Biochemist: The target is small nuclear ribonucleoprotein E from green plants: MASTKVQRIMTQPINLIFRFLQSKAIIQIWLFEQKDLRIEGRIIGFDEYMNLVLDDAEEVSVKKNSRKSLGRILLKGDNITLMMNTGK

The starting nanobody, numbered sequentially along its chain, is: EVQLVESGGGLVQPGGSLTLSCAASGFTFSTKMMAWYRQAPGKKRELVAFILSNGITAYMDSVKGRFTISRDNAKNSVYLQMNSLRAEDTAVYYCAANILEAVRLSWGQGTLVTVSS

Co-folded model of the target and the binder:
């Protein structure tokens, strides 16, 4: 579990997002107060408030074990609780 | 309305240097993340470097140590100092206010950097 390490400047989340964007990683995003639905997609844009533009986005239902294509979406940073690289 | 005007491009030899400038208007510059993108012939536009409103910077790996992004909030301007230029740095360079604008369909003209002997 990633924790923000105290430093004079705490830039860890933005640097991680930048690395995901550069590597064209498919990431899974967990949403605030949402137990079932997660978003997967490739980051193609972001700002310093962690708002994200995702391409090839999918809504993933853990309970239904199903996926719904969303295309290109804007995801507000205040809804994000966790981001992870899905790997392959 | 937001306007971003890039300048400073030109023809340079490998190993040379250039400074790119971007003059911004139409928004509160001091509160916005700024970025430089580039697009080489036949390639997709890529994010080169960004600078947060608090001055923190980051760079793509291929330009680290050679390029420096900076900002001057009094002049509403962002700069890209490019040193030790290589042929693969040849591209049209664009500035953007925050990276969400990178997904817009409209881009300015940019400023052309050609690195060639």
């Amino acid at each position: 579990m990633a924790s923000t390490k105290v430093q004079r400047i705490m830039t860890q989340p933005i640097n991680l997002i930048f690395r995901f964007l550069q590597s064209k990683a498919i990431i899974q995003i967990w949403l605030f107060e949402q137990k079932d639905l997660r978003i997967e997609g490739r980051i193609i844009g972001f700002d310093e408030y962690m708002n994200l533009v995702l391409d090839d986005a999918e809504e993933v239902s853990v309970k239904k074990n199903s996926r719904k294509s969303l295309g290109r979406i804007l995801l507000k940073g205040d809804n994000i609780t966790l981001m992870m690289n899905t790997g392959k | 309305e937001v306007q971003l005007v890039e300048s400073g491009g030109g023809l340079v030899q490998p190993g040379g240097s250039l400074t790119l400038s971007c003059a911004a208007s139409g928004f509160t510059f001091s509160t916005k993340m700024m970025a430089w993108y580039r697009q080489a012939p036949g390639k997709k536009r890529e994010l080169v470097a960004f600078i947060l409103s608090n001055g923190i910077t980051a760079y793509m790996d291929s330009v680290k140590g050679r390029f420096t992004i900076s900002r001057d909030n009094a002049k509403n301007s962002v700069y890209l100092q490019m040193n030790s230029l290589r042929a693969e740095d040849t591209a049209v360079y664009y500035c953007a206010a925050n990276i969400l604008e990178a997904v817009r369909l409209s881009w300015g003209q940019g400023t052309l950097v050609t690195v060639s002997s």

Structural biologist: Every structure and outcome here is a computed prediction, with no experiment to confirm it.

Biochemist: What happens with T31->K + I56->H, in the binder's CDR1 and CDR2?

Structural biologist: This variant outperforms the start in silico and becomes the running best. Where I56 rests against target T11, histidine hydrogen-bonds to target N15. Position 31 stays peripheral: threonine grazes target E48, and lysine grazes E48 and Y49. The new hydrogen bond plausibly helps, though this pair alone cannot assign credit.

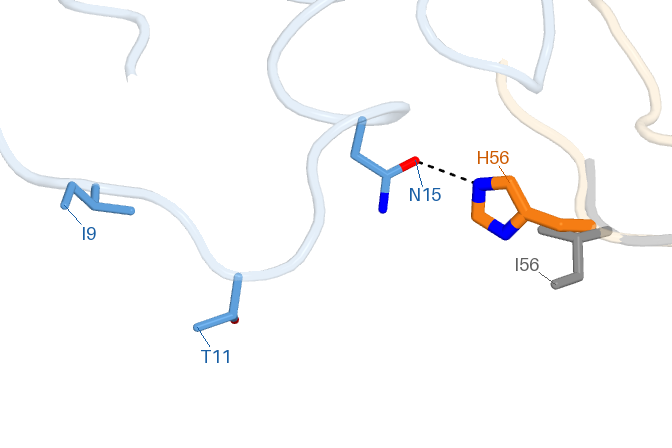
I56->H near target I9, T11 and N15, with the old side chain gray, the new one orange and target residues blue. Only one of the repeated predictions is pictured each time, with dashes for its possible hydrogen bonds; some don't hold up in repeat predictions, and the text doesn't count them.

Biochemist: And H56->Q, at that same CDR2 position?

Structural biologist: It underperforms the running best in silico, so histidine stays. Glutamine lies against target T11 and gives up the hydrogen bond to N15. Polarity alone seems insufficient; the rigid histidine ring may position its bonding nitrogen better.

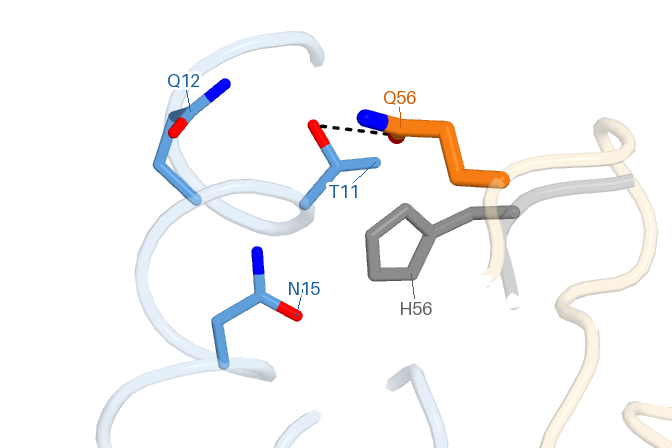
H56->Q beside target T11, Q12 and N15.

Biochemist: What about H56->I, restoring the original residue?

Structural biologist: In silico, the reversion underperforms. Isoleucine cannot hydrogen-bond to target N15 through its side chain and finds no lasting partner. Since binder K31 remains, this isolates a benefit of histidine in this pose.

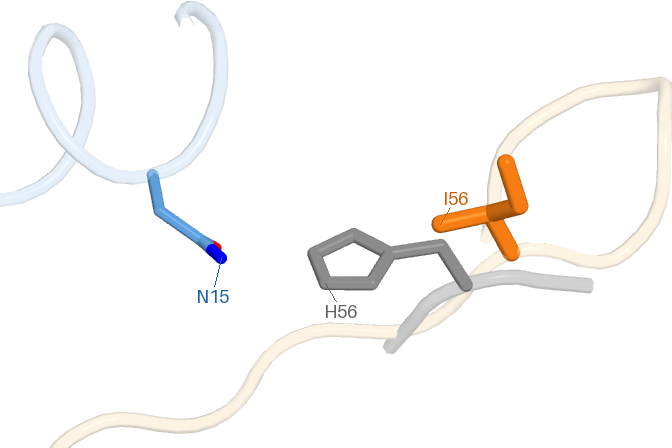
H56->I next to target N15.

Biochemist: How does N98->L, in CDR3, fare?

Structural biologist: It outperforms in silico and is carried forward. Asparagine only brushes target D47, whereas leucine nestles among F46, D47, N51, V53 and L74, probably suiting this largely hydrophobic patch better than an amide does.

The binder also repositions. Its M33 moves from target E48 to F46, its framework Y37 hydrogen-bonds to the backbone of target I44, and its K44 approaches target R42, another positive charge. Binder I99 leaves target F46, and H56 loses its bond to target N15, so that bond appears dispensable in the new pose.

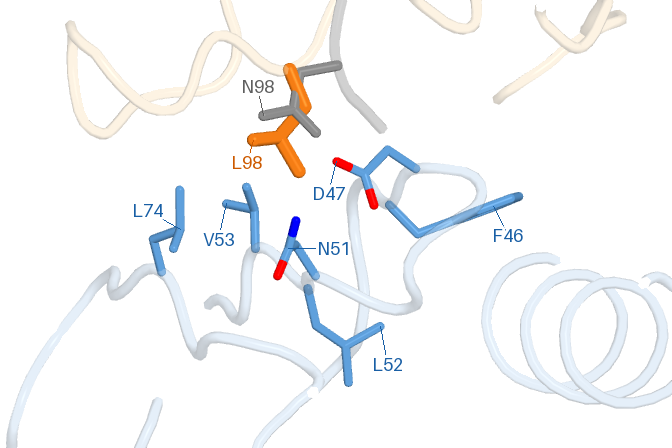
N98->L among target F46, D47, N51, V53 and L74, with the old binder overlaid on the new pose.

Biochemist: What comes of F50->M + S53->T + A58->V, all in CDR2?

Structural biologist: They underperform badly in silico, leaving no reliable binding pose. In the running best, F50 meets target I14, F18 and F46, S53 hydrogen-bonds to target E48, and A58 sits against target F18. Losing the aromatic ring or crowding the small positions with branched side chains could be responsible.

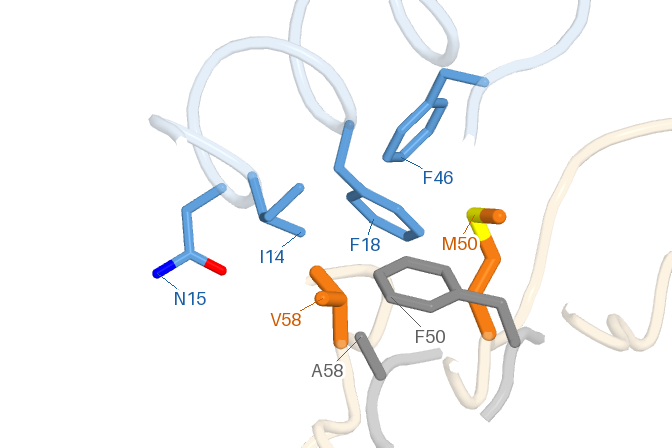
F50->M + A58->V near target I14, N15, F18 and F46.

Biochemist: And F50->L + L98->R + L100->M, across CDR2 and CDR3?

Structural biologist: That combination underperforms by a wide margin in silico. Leucine keeps the partners of F50, but arginine loses the whole patch held by L98, and position 100 trades target N51 and L74 for V53. The binder shifts, breaking its Y37 hydrogen bond. I suspect the charge at 98, although it is not tested alone.

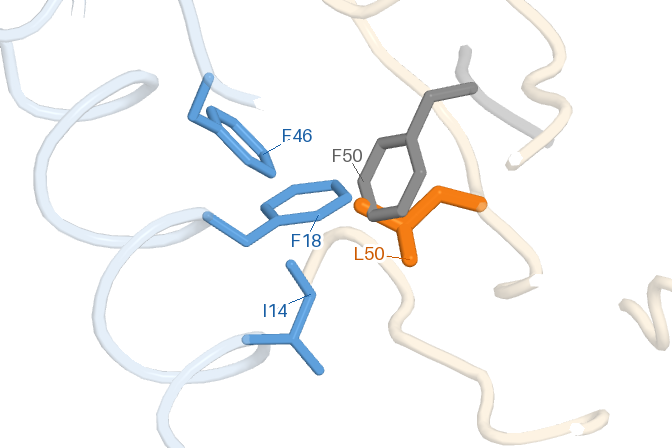
F50->L beside target I14, F18 and F46.

Biochemist: What does the CDR3 mutation L100->P do by itself?

Structural biologist: It roughly matches the running best in silico and is not adopted. Leucine presses against target N51 and L74, while proline only skims them and D47. Those leucine contacts apparently contribute little.

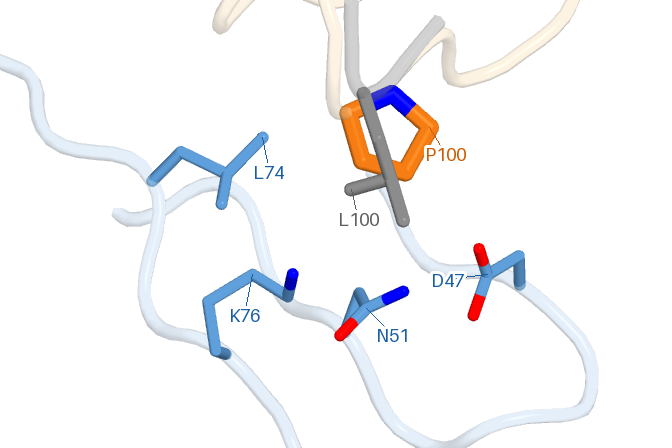
L100->P near target D47, N51, L74 and K76.

Biochemist: How about Y59->F, in CDR2?

Structural biologist: Essentially nothing changes in silico, and tyrosine stays. Either ring just brushes target F18 and Q22, suggesting that the hydroxyl has little role at the interface.

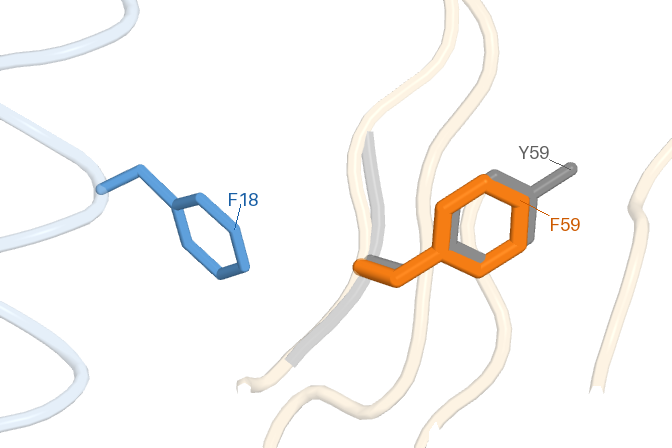
Y59->F alongside target F18.

Biochemist: What of M33->F + N54->S, in CDR1 and CDR2?

Structural biologist: The pair strongly underperforms in silico, and the binder cannot be placed with confidence. M33 normally lies against target F46 and D47, while N54 has no stable partner. A rigid ring may fit poorly where flexible methionine sits, but an effect of serine on the loop remains possible.

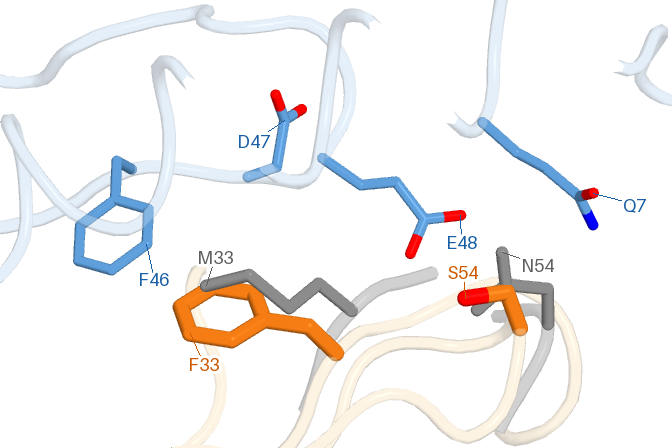
M33->F + N54->S with target Q7, F46, D47 and E48.

Biochemist: And L52->W + N54->R in CDR2, together with L98->N in CDR3?

Structural biologist: In silico this variant underperforms severely, with no trustworthy pose. It removes the leucine covering the patch around target V53 and puts a much larger residue where binder L52 meets target E48. Either could hurt, as could the added arginine.

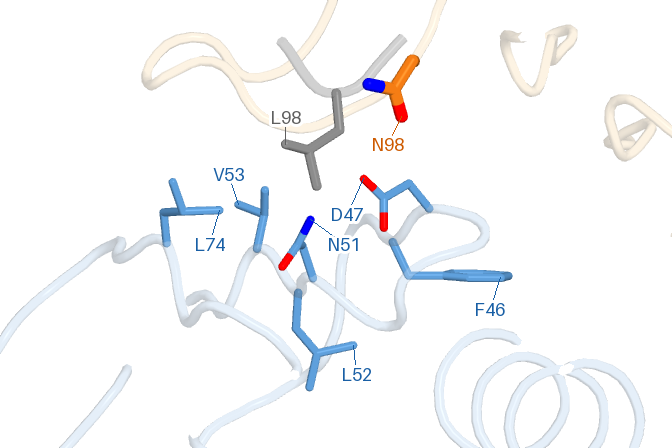
L98->N among target F46, D47, N51, V53 and L74.

Biochemist: Where does L105->F, in CDR3, come out?

Structural biologist: About level in silico, so leucine is retained. Phenylalanine settles against target G45 and V53, which leucine only grazes along with I44. The contacts do not explain why closer packing brings no gain.

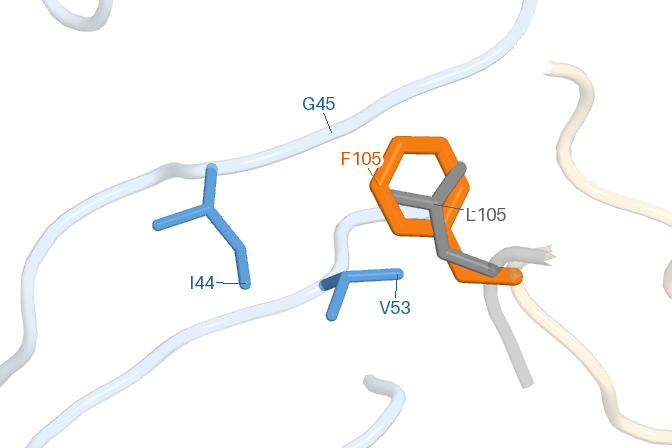
L105->F beside target I44, G45 and V53.

Biochemist: What about L52->R + L105->S, in CDR2 and CDR3?

Structural biologist: Together they underperform heavily in silico. Arginine turns the contact with target E48 into a salt bridge, but serine loses the light touch of L105. The pose changes, the Y37 hydrogen bond disappears, and binder L98 leaves target N51 and V53. An attractive charge pair does not guarantee a better interface overall.

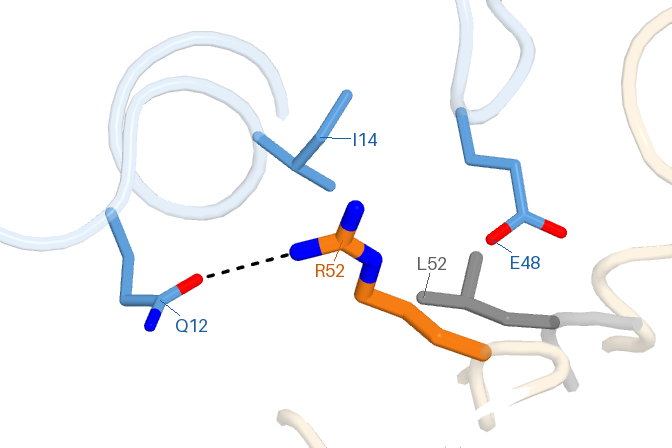
L52->R near target Q12, I14 and E48.

Biochemist: How does K32->N + M33->H + V103->L do, across CDR1 and CDR3?

Structural biologist: It greatly underperforms in silico, and no dependable complex emerges. Beforehand, K32 and V103 only skim target E48 and L74, respectively. M33 is more engaged, so placing polar histidine beside target F46 is a reasonable suspect, though unproven.

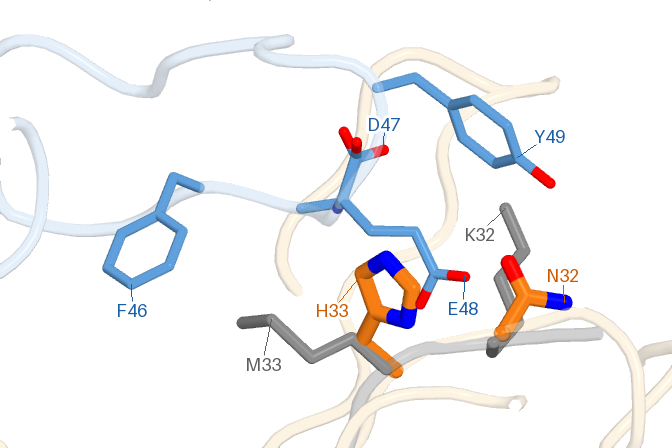
K32->N + M33->H near target F46, D47, E48 and Y49, with the variant overlaid on the earlier pose.

Biochemist: And L98->W + L100->R, both in CDR3?

Structural biologist: This variant underperforms sharply in silico. Tryptophan retains target F46, D47 and V53 but misses N51 and L74, and arginine loses the hold of L100 on those same two residues. Leaving that part of the patch uncovered may explain the drop.

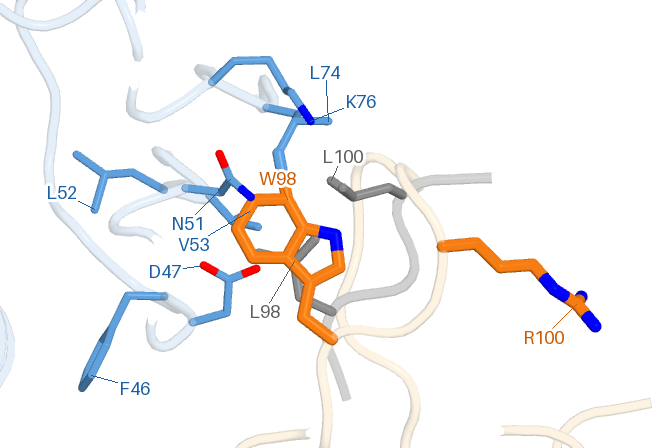
L98->W + L100->R with target F46, D47, N51, V53, L74 and K76.

Biochemist: What happens with M33->L + S53->R + L100->W, one in each CDR?

Structural biologist: They underperform drastically in silico, without a credible pose. Arginine removes the serine hydroxyl that bonds to target E48, while the other mutations reshape side chains facing target F46 and L74. Their effects cannot be separated.

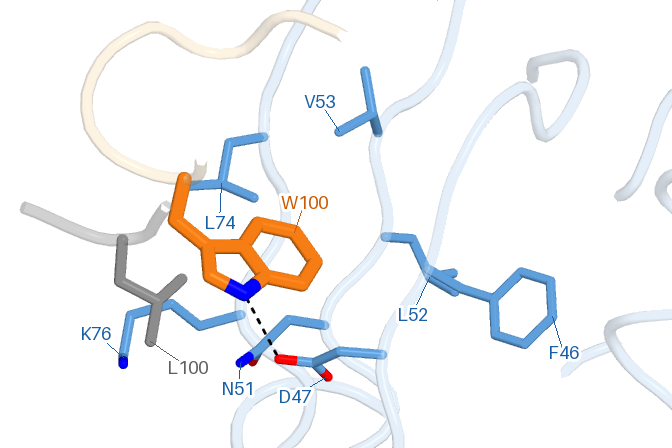
L100->W near target F46, D47, N51, V53, L74 and K76.

Biochemist: What about K31->I + M33->T, within CDR1?

Structural biologist: In silico, the pair underperforms by a long way. Isoleucine loses the faint contact with target Y49, and threonine replaces methionine's packing with a hydrogen bond to the backbone of target F46. The binder moves, losing its Y37 bond and its L47 contact with target F46, which may outweigh the new bond.

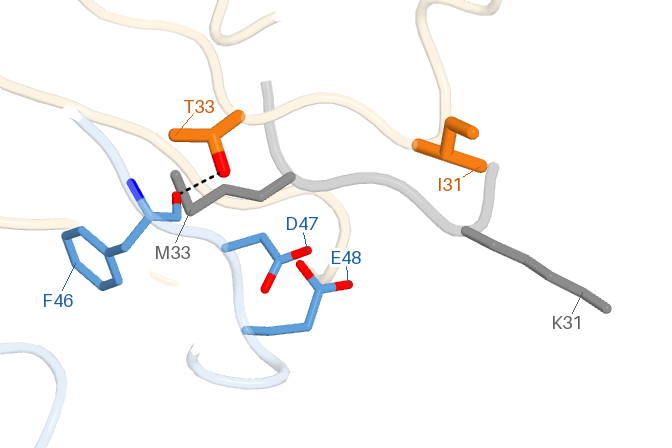
K31->I + M33->T beside target F46, D47 and E48.

Biochemist: And K31->S + L100->P, in CDR1 and CDR3?

Structural biologist: The result is on a par with the running best in silico, and neither mutation is kept. Serine grazes target Y49 as lysine does, while proline loosens the contact with target N51 and L74 and brushes D47 and K76. Lysine's charge at 31 seems unnecessary.

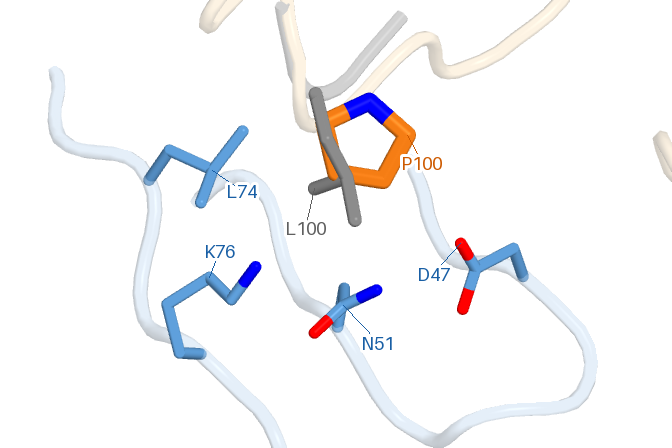
L100->P alongside target D47, N51, L74 and K76.

Biochemist: How does L52->F + L100->P + V103->W fare, across CDR2 and CDR3?

Structural biologist: It outperforms the running best in silico and replaces it. Where leucine meets only target E48, F52 also reaches I14, F46 and D47. P100 sits against target N51 and K76, giving up L74, and W103 covers K76 and the L74 that valine merely grazes. In the framework, M60 gains target F18, L21 and Q22, while L47 leaves target F18 and F46; binder M33 also leaves F46.

The broad aromatic rings probably bury more nonpolar surface. Proline alone makes little difference, but no single mutation can take the credit.

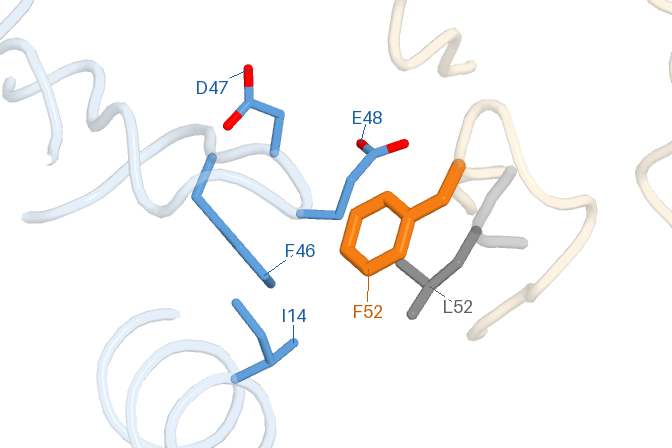
L52->F among target I14, F46, D47 and E48.

Biochemist: Which design is best overall?

Structural biologist: That last variant, carrying T31->K + L52->F + I56->H + N98->L + L100->P + V103->W. It far outperforms the start in silico, with a confidently predicted interface: EVQLVESGGGLVQPGGSLTLSCAASGFTFSKKMMAWYRQAPGKKRELVAFIFSNGHTAYMDSVKGRFTISRDNAKNSVYLQMNSLRAEDTAVYYCAALIPEAWRLSWGQGTLVTVSS

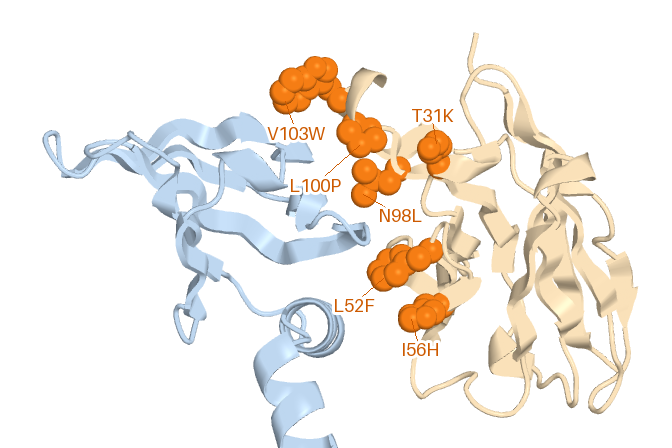
The final complex, with the target pale blue, the binder pale orange and side chains that differ from the start as orange spheres.

Biochemist: So what does this target want from a binder?

Structural biologist: The predictions favor well-fitted hydrophobic coverage of two adjoining areas. On the strands bearing target F46, V53 and L74, leucine at binder 98 has the clearest support, with P100 and W103 extending coverage to target K76. Around target I14, F18 and L21, the best design uses aromatic F50 and F52, small A58, and framework L47 and M60. Hydrogen bonds run from binder S53 to target E48 and from binder Y37 to the backbone of target I44. Most of these residues are not tested individually, and the benefit of H56 is shown only in the earlier pose.

The predictions disfavor combinations that put a polar, charged or oversized residue at binder 98, or that replace M33, F50 or S53. Binder positions 31, 59, 100 and 105 tolerate some substitutions. A new salt bridge or hydrogen bond is not expected to strengthen binding if the surrounding packing is disturbed along the way.